The target is a PerC family transcriptional regulator from Enterobacter, possibly a single domain of it.

Target sequence: MVIIPDVMHDPVALKLESAKFWRRAATRWLYVLNRCHNKEQQEAIRRRRDFCIKMSKEKNSTDNLMHYI

Starting minibinder: NLAKERARKMAEKAENIPDYDILADAQEFILKLIFSGIVDENSEKGKELMKIYQELEKVLEKYEDKGKSFRLSKKKKRELLKKFFDAAFSVFN

Predicted structure:
């Protein structure tokens, strides 16, 4: 039996997404991207990371922005 | 030595930032150094940074798995962040 993932399969990144740790998931997808040599998968990973980044800004944009440097 | 003083000052400021946020920032910074090509992952510095990446991963997983019931000790947070800042600043020295 051949298992063909429709989405790049990284259990750590998917677990982080399901738990809504979007920033950490985005970081994990960057780790996965660094190790990917397939151009179609690279594009998919990049889009997935971009989505996680967008979600991280929507989720926590007001809670932690009170830290002015 | 200015680089070491800067690392100490950054570690002191980081004690006031929520643990999860600053540790996640450090982990992402390591990956960006490697992804951009500034650091070769297979170099000695790259291997050192990836080792710190894995240490950060373990701590971040505890926050994610245990939530409110886990807090990194102040001493361990300082030690981990100092290790990160020392390694990261040495890239640019």
């Amino acid at each position: 039996m051949v298992i063909i993932p429709d989405v790049m399969h990284d259990p750590v990144a998917l677990k982080l997404e399901s738990a809504k740790f979007w920033r950490r998931a985005a970081t994990r997808w960057l780790y996965v991207l660094n190790r990917c040599h397939n151009k179609e998968q690279q594009e998919a990973i990049r889009r997935r990371r971009d989505f996680c980044i967008k979600m991280s800004k929507e989720k926590n944009s007001t809670d932690n922005l009170m830290h002015y440097i | 030595n200015l680089a070491k003083e800067r690392a100490r000052k950054m570690a002191e400021k980081a004690e006031n930032i929520p643990d999860y946020d600053i540790l996640a920032d450090a982990q992402e910074f390591i990956l960006k150094l490697i992804f951009s090509g500034i650091v070769d992952e297979n170099s000695e510095k790259g291997k050192e940074l990836m080792k710190i990446y894995q240490e950060l991963e373990k701590v971040l997983e505890k926050y994610e798995d245990k939530g409110k019931s886990f807090r990194l000790s102040k001493k361990k947070k300082r030690e981990l962040l100092k290790k990160f800042f020392d390694a990261a600043f040495s890239v640019f020295n």

All structures and outcomes here are computed, with effects on binding inferred from models of the complex rather than measured.

## Step 1

What happens when the starting binder takes the swaps Y20F, A24R, L31M and E61N?

Result: The variant ranks far worse, and no reliable pose emerges. In the starting design, Y20 rests against the target's F21 and R24, and L31 against its T27, L30 and Y31. The binder's A24 and E61 only graze target R24. Adding a positive charge and removing a negative one near that arginine could be unfavorable, but the swaps cannot be judged separately.

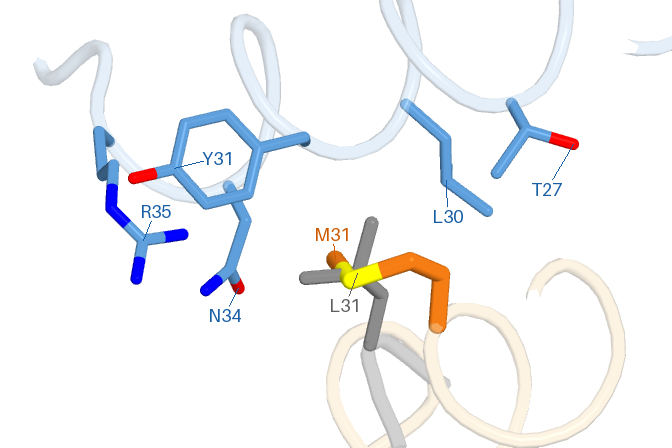
L31M near target T27, L30, Y31, N34 and R35, with the old side chain gray, the new one orange and target residues blue. The close-ups each come from a single predicted structure, whose polar contacts are dashed; the text follows the consensus of the predictions, so the two can differ.

## Step 2

How does the starting design respond to E28K, K32W, E57Q and D65E?

Result: Predicted binding is much weaker, with no dependable placement on the target. The binder's E28 normally forms salt bridges with target R23 and R49, and its E57 with target R24. Reversing one charge and neutralizing the other plausibly outweighs any relief from moving K32's positive charge away from target R49. D65E keeps the acid that pairs with target K15.

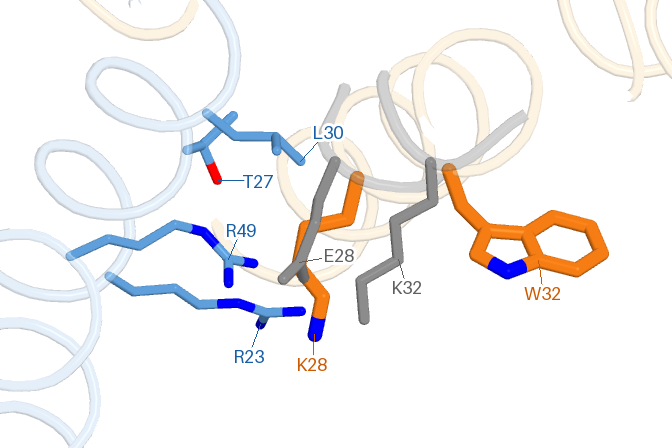
E28K and K32W, laid onto the earlier pose, beside target R23, T27, L30 and R49.

## Step 3

What do I34S and F35S, neighbors in the binder's second helix, do?

Result: The pair ranks better and becomes the running best. F35 lay against the target's L30, L33 and N34, whereas S35 just brushes L30 and N34. Position 34 makes slight contact with target N34 before and after. Lost packing does not explain a gain, although smaller side chains may let the helix settle differently: the backbone of binder L31 now hydrogen-bonds to target N34.

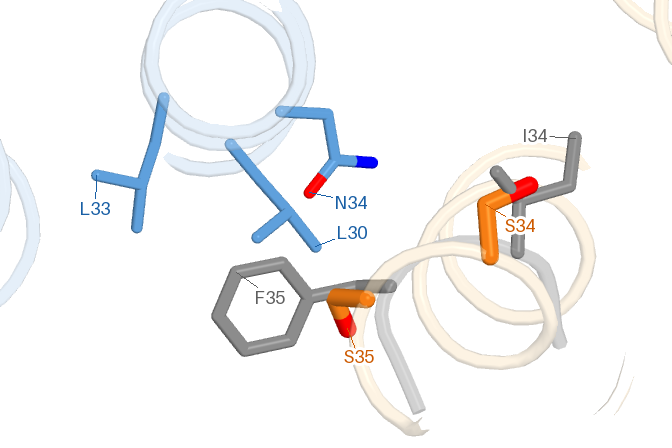
F35S and I34S near target L30, L33 and N34.

## Step 4

With both serines carried forward, how do L31K and E61D fare?

Result: They are predicted to be very harmful, leaving the pose unresolved. L31 fits against target T27, L30 and Y31, a largely nonpolar patch where a lysine's charge would be hard to accommodate. That is the likelier cause, since E61D keeps its charge and sits at the edge of the contact with target R24.

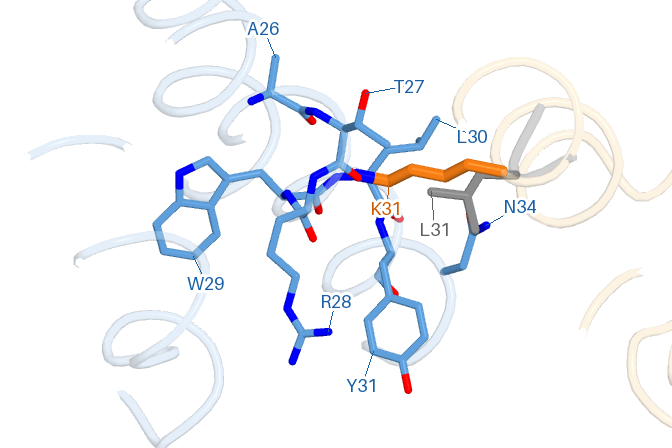
L31K, laid onto the earlier pose, among target residues including T27, L30, Y31 and N34.

## Step 5

Where do Y20R, L31I, S35G and F85L leave the design?

Result: It scores below the running best. The binder's Y20 lay along target R24, but R20 merely grazes target F21. I31 keeps the contacts with target L30, Y31 and N34 while losing T27. G35 no longer reaches target L30, and L85 gives up a faint contact with target I69. Thinner packing may account for the drop, as may glycine's tendency to loosen a helix.

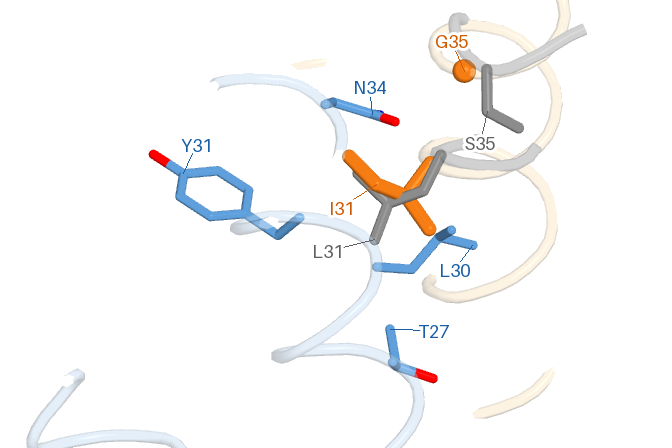
L31I and S35G near target T27, L30, Y31 and N34.

## Step 6

What is the effect of A24S and L31T, both in the second helix?

Result: The variant ranks about level, so the running best stays. S24 remains marginal, brushing target R24 in place of R23. T31 loses target T27 but retains L30, Y31 and the backbone hydrogen bond to N34, suggesting that a compact side chain can suffice here. Elsewhere, binder Y20 and S35 gain packing, while M50 and E64 lose some and E28 loses its salt bridge to target R49.

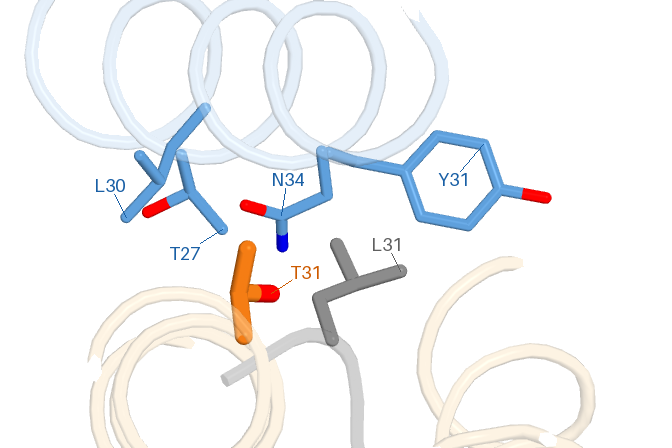
L31T beside target T27, L30, Y31 and N34.

## Step 7

How does the combination I17K, A24F, S35G and E57D compare?

Result: It ranks far worse, and the binder shifts on the target. F24 presses against target R23, R24 and T27, and binder D21 and E28 make new contacts. However, D25 loses its salt bridge to target R23, and Q27 its hydrogen bond to target R24. D57 still pairs with target R24, G35 touches little and K17 stays off the interface. The ring may be too bulky, though it is not tested alone.

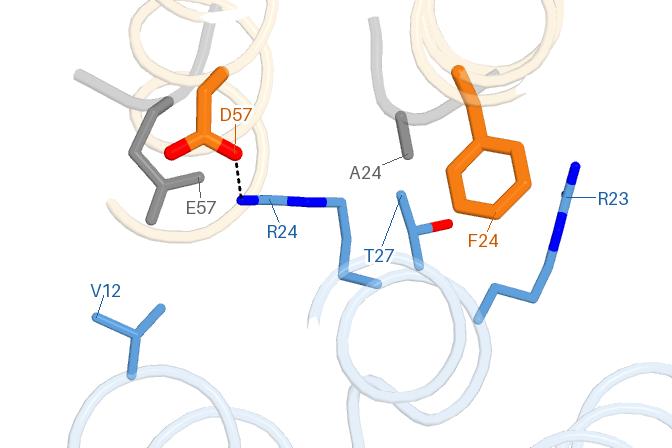
A24F and E57D near target V12, R23, R24 and T27.

## Step 8

What follows from Y20F, L31M, E61A and D65T?

Result: Predicted binding is far weaker, in an altered pose. F20 now lies against target R23, R24 and T27, A61 against target Y31, and T65 against target V12. M31 keeps only target L30, losing T27, Y31 and the hydrogen bond to N34. Binder Q27 also loses its hold on target R24 and T27. The new contacts apparently do not make up for displacing the middle of the second helix.

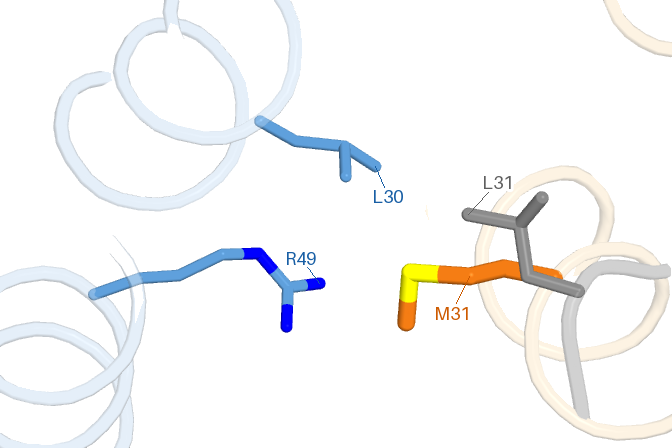
L31M, with the old binder laid onto the new pose, near target L30 and R49.

## Step 9

How does the running best take E28Q, K32M, S35N and L60W?

Result: The variant scores far below it and has no trustworthy pose. Q28 lacks the charge that paired with target R23 and R49, and W60 adds bulk where leucine lay against target R24. N35 enlarges a marginal contact residue. As in step 2, removing K32's charge does not rescue a design that also loses the acid at position 28.

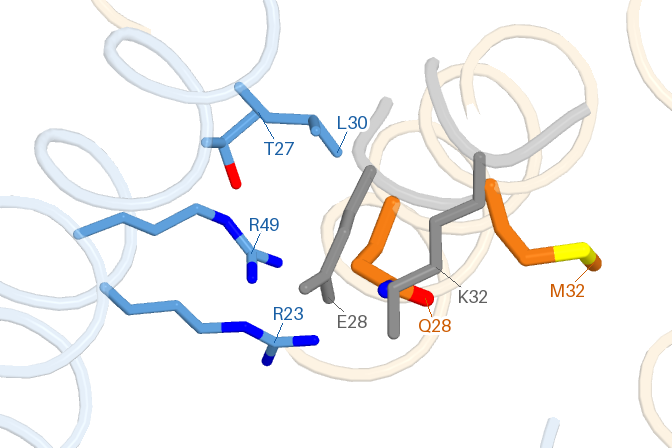
E28Q and K32M, laid onto the earlier pose, near target R23, T27, L30 and R49.

## Step 10

What do the aromatic swaps L31Y, K32W, Y53F and E64W bring?

Result: Together they are predicted to be strongly harmful, and the binder finds no settled position. Large rings replace L31, which fitted against target T27, L30 and Y31, and K32 next to it. F53 drops the hydroxyl from a ring that met target Y31, while W64 cannot form E64's salt bridge with target R24. Crowding and lost charge pairing are both plausible causes.

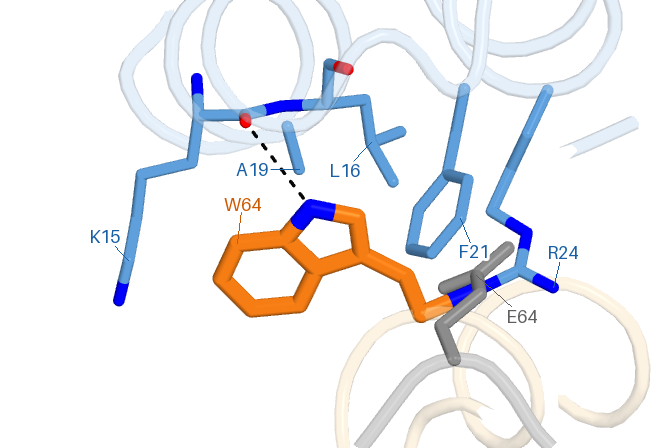
E64W among target K15, L16, A19, F21 and R24.

## Step 11

What happens with S35E, Y53F, E57T and E64M?

Result: The design ranks much worse, without a credible pose. E57 and E64, in the binder's third helix, both form salt bridges with target R24, and neither threonine nor methionine can do so. This seems the likeliest cause, although E35 also puts a charge near the nonpolar target L30, and F53 alters the ring beside target Y31.

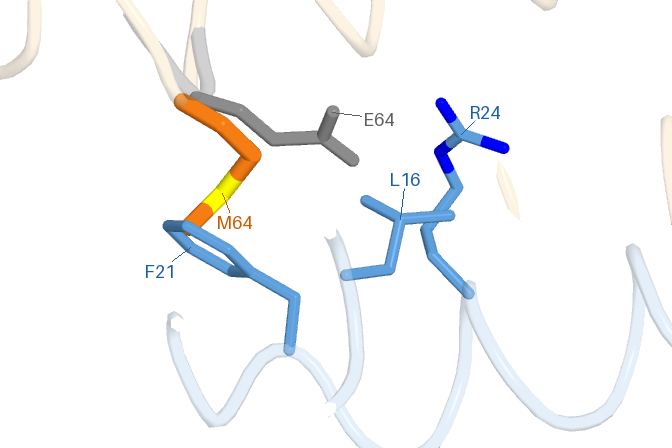
E64M, laid onto the earlier pose, near target L16, F21 and R24.

## Step 12

How do D25E and S35L affect the second helix's fit?

Result: Predicted binding is weaker. D25 paired with target R23, but the longer E25 makes no lasting contact, so keeping a charge does not guarantee keeping its salt bridge. L35 adds packing against target L30 and N34, and binder K32 also meets target L30. As in step 3, the design with more packing at position 35 ranks lower, though the lost salt bridge could be responsible here.

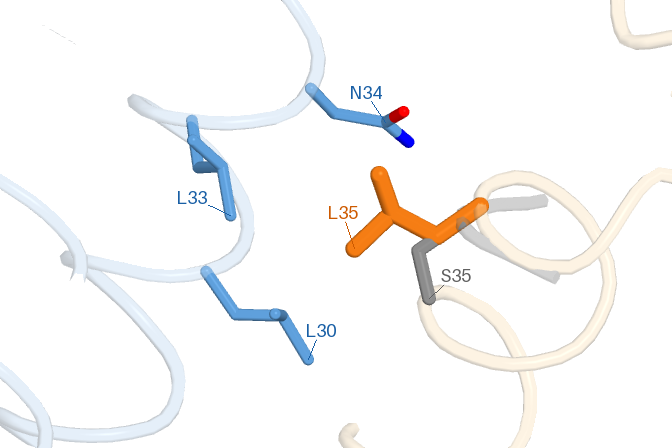
S35L near target L30, L33 and N34.

## Step 13

What comes of I17V, A24I, E28D and Y53R?

Result: The variant scores above the running best and replaces it. I24 nestles against target R23 and R24, where alanine hardly reached. The pose shifts, and the shorter D28 keeps target R49 but releases R23, which gains binder D21 as a partner. R53 still lies against target Y31, despite approaching the like-charged target R28. Binder Q27 loses its hydrogen bond to target R24, and V17 stays off the interface. Added packing and rearranged salt bridges may explain the gain, but no single swap can be credited.

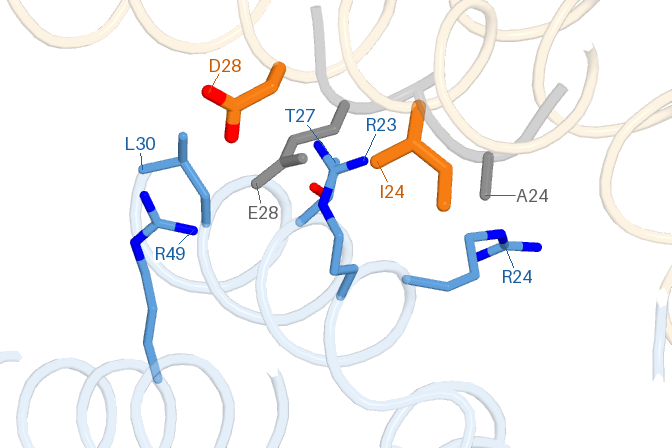
E28D and A24I near target R23, R24, T27, L30 and R49.

## Step 14

With those swaps carried forward, what do K9R and S34I do?

Result: They are predicted to be harmless but no help, and are not kept. Position 9, in the first helix, stays away from the target. I34 packs against target N34, which serine only brushed. This indifference hints that F35S mattered more than I34S in step 3, although the rest of the binder has since changed.

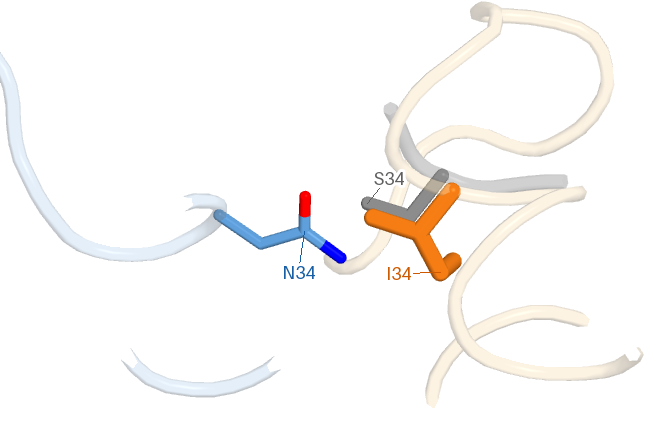
S34I beside target N34.

## Step 15

How does the design fare with D28E, E41K, R53P and E64Y?

Result: It ranks far worse, and the pose moves. E28 reaches both target R23 and R49, but K41 loses the loop's salt bridge to target R35. Y64 rests on target K15, L16 and F21 without pairing with R24. P53 scarcely meets target Y31, and proline probably distorts the third helix. Binder D21, L31 and M50 also lose contacts, and new ones, such as E61's salt bridge with target R28, do not appear to compensate.

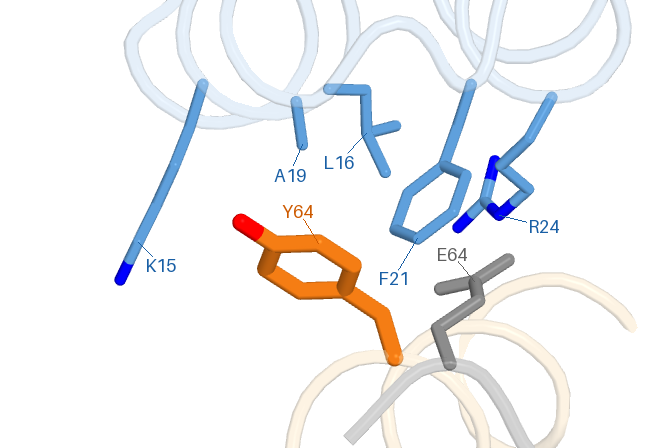
E64Y among target K15, L16, A19, F21 and R24.

## Step 16

What is the effect of K32T and E64D?

Result: Predicted binding is essentially unchanged, and the running best stands. T32 removes the positive charge near target R49 and lightly touches target L30, while binder R53 no longer crowds target R28. D64 loses target L16 but keeps its packing on F21 and R24 and the salt bridge to R24. Either the like-charge contacts cost little, or their relief offsets the lost packing.

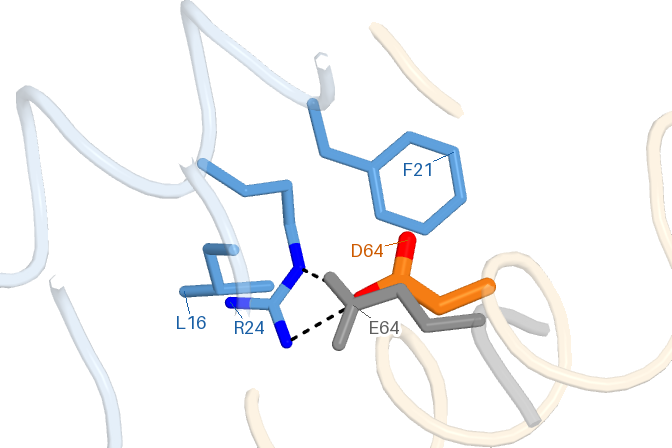
E64D near target L16, F21 and R24.

## Step 17

What happens when S34I accompanies E64D?

Result: The variant scores about the same as the running best and is not adopted. I34 only skims target N34, and D64 again gives up target L16 while holding F21 and R24. Binder L31 loses target T27, and R53 again sits clear of target R28. Set beside steps 10, 11 and 15, this suggests that charge matters more than reach at position 64.

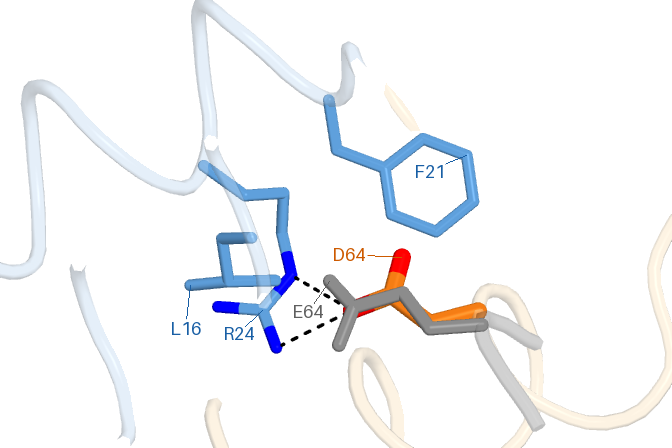
E64D beside target L16, F21 and R24.

## What the predictions favor

The best design overall comes from step 13: NLAKERARKMAEKAENVPDYDILIDAQDFILKLSSSGIVDENSEKGKELMKIRQELEKVLEKYEDKGKSFRLSKKKKRELLKKFFDAAFSVFN

It carries I17V, A24I, E28D, I34S, F35S and Y53R, ranks far better than the starting design and has a confidently predicted interface.

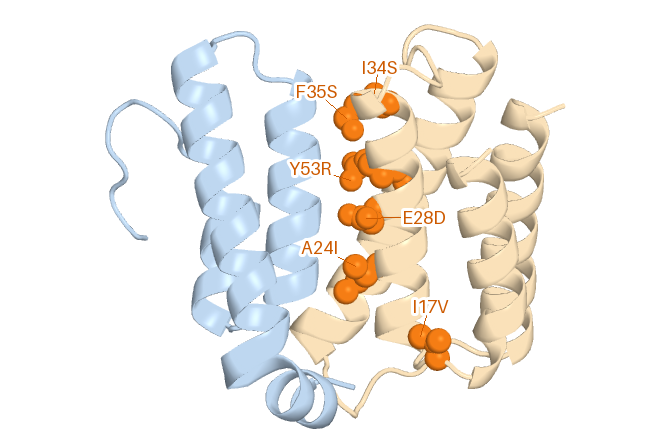
The whole final complex, with the target pale blue, the binder pale orange and side chains that differ from the start as orange spheres.

The predictions favor acidic side chains facing this target's many positive charges. The binder's D21 and D25 pair with target R23, D28 with target R49, and E41 with target R35. Along the third helix, E57 pairs with target R24 and R28, E64 with target R24, and D65 with target K15. Length seems flexible at positions 28 and 64, but may matter at 25.

Packing comes from Y20, I24 and L60 around target R24, from Q27 against target T27, and from L31, M50 and R53 around target Y31. Position 31, which also meets target L30 and hydrogen-bonds to N34 through its backbone, appears to suit leucine and tolerate threonine. Medium-sized isoleucine is favored at 24 and small serine at 35, while 34 accepts serine or isoleucine.

Every swap was made alongside others, so the cautions are inferences. The predictions argue against losing the acids at 28, 41, 57 and 64, placing long, charged or aromatic side chains at 31, using arginine or phenylalanine at 24, replacing Y20, and putting glycine or proline in the interface helices.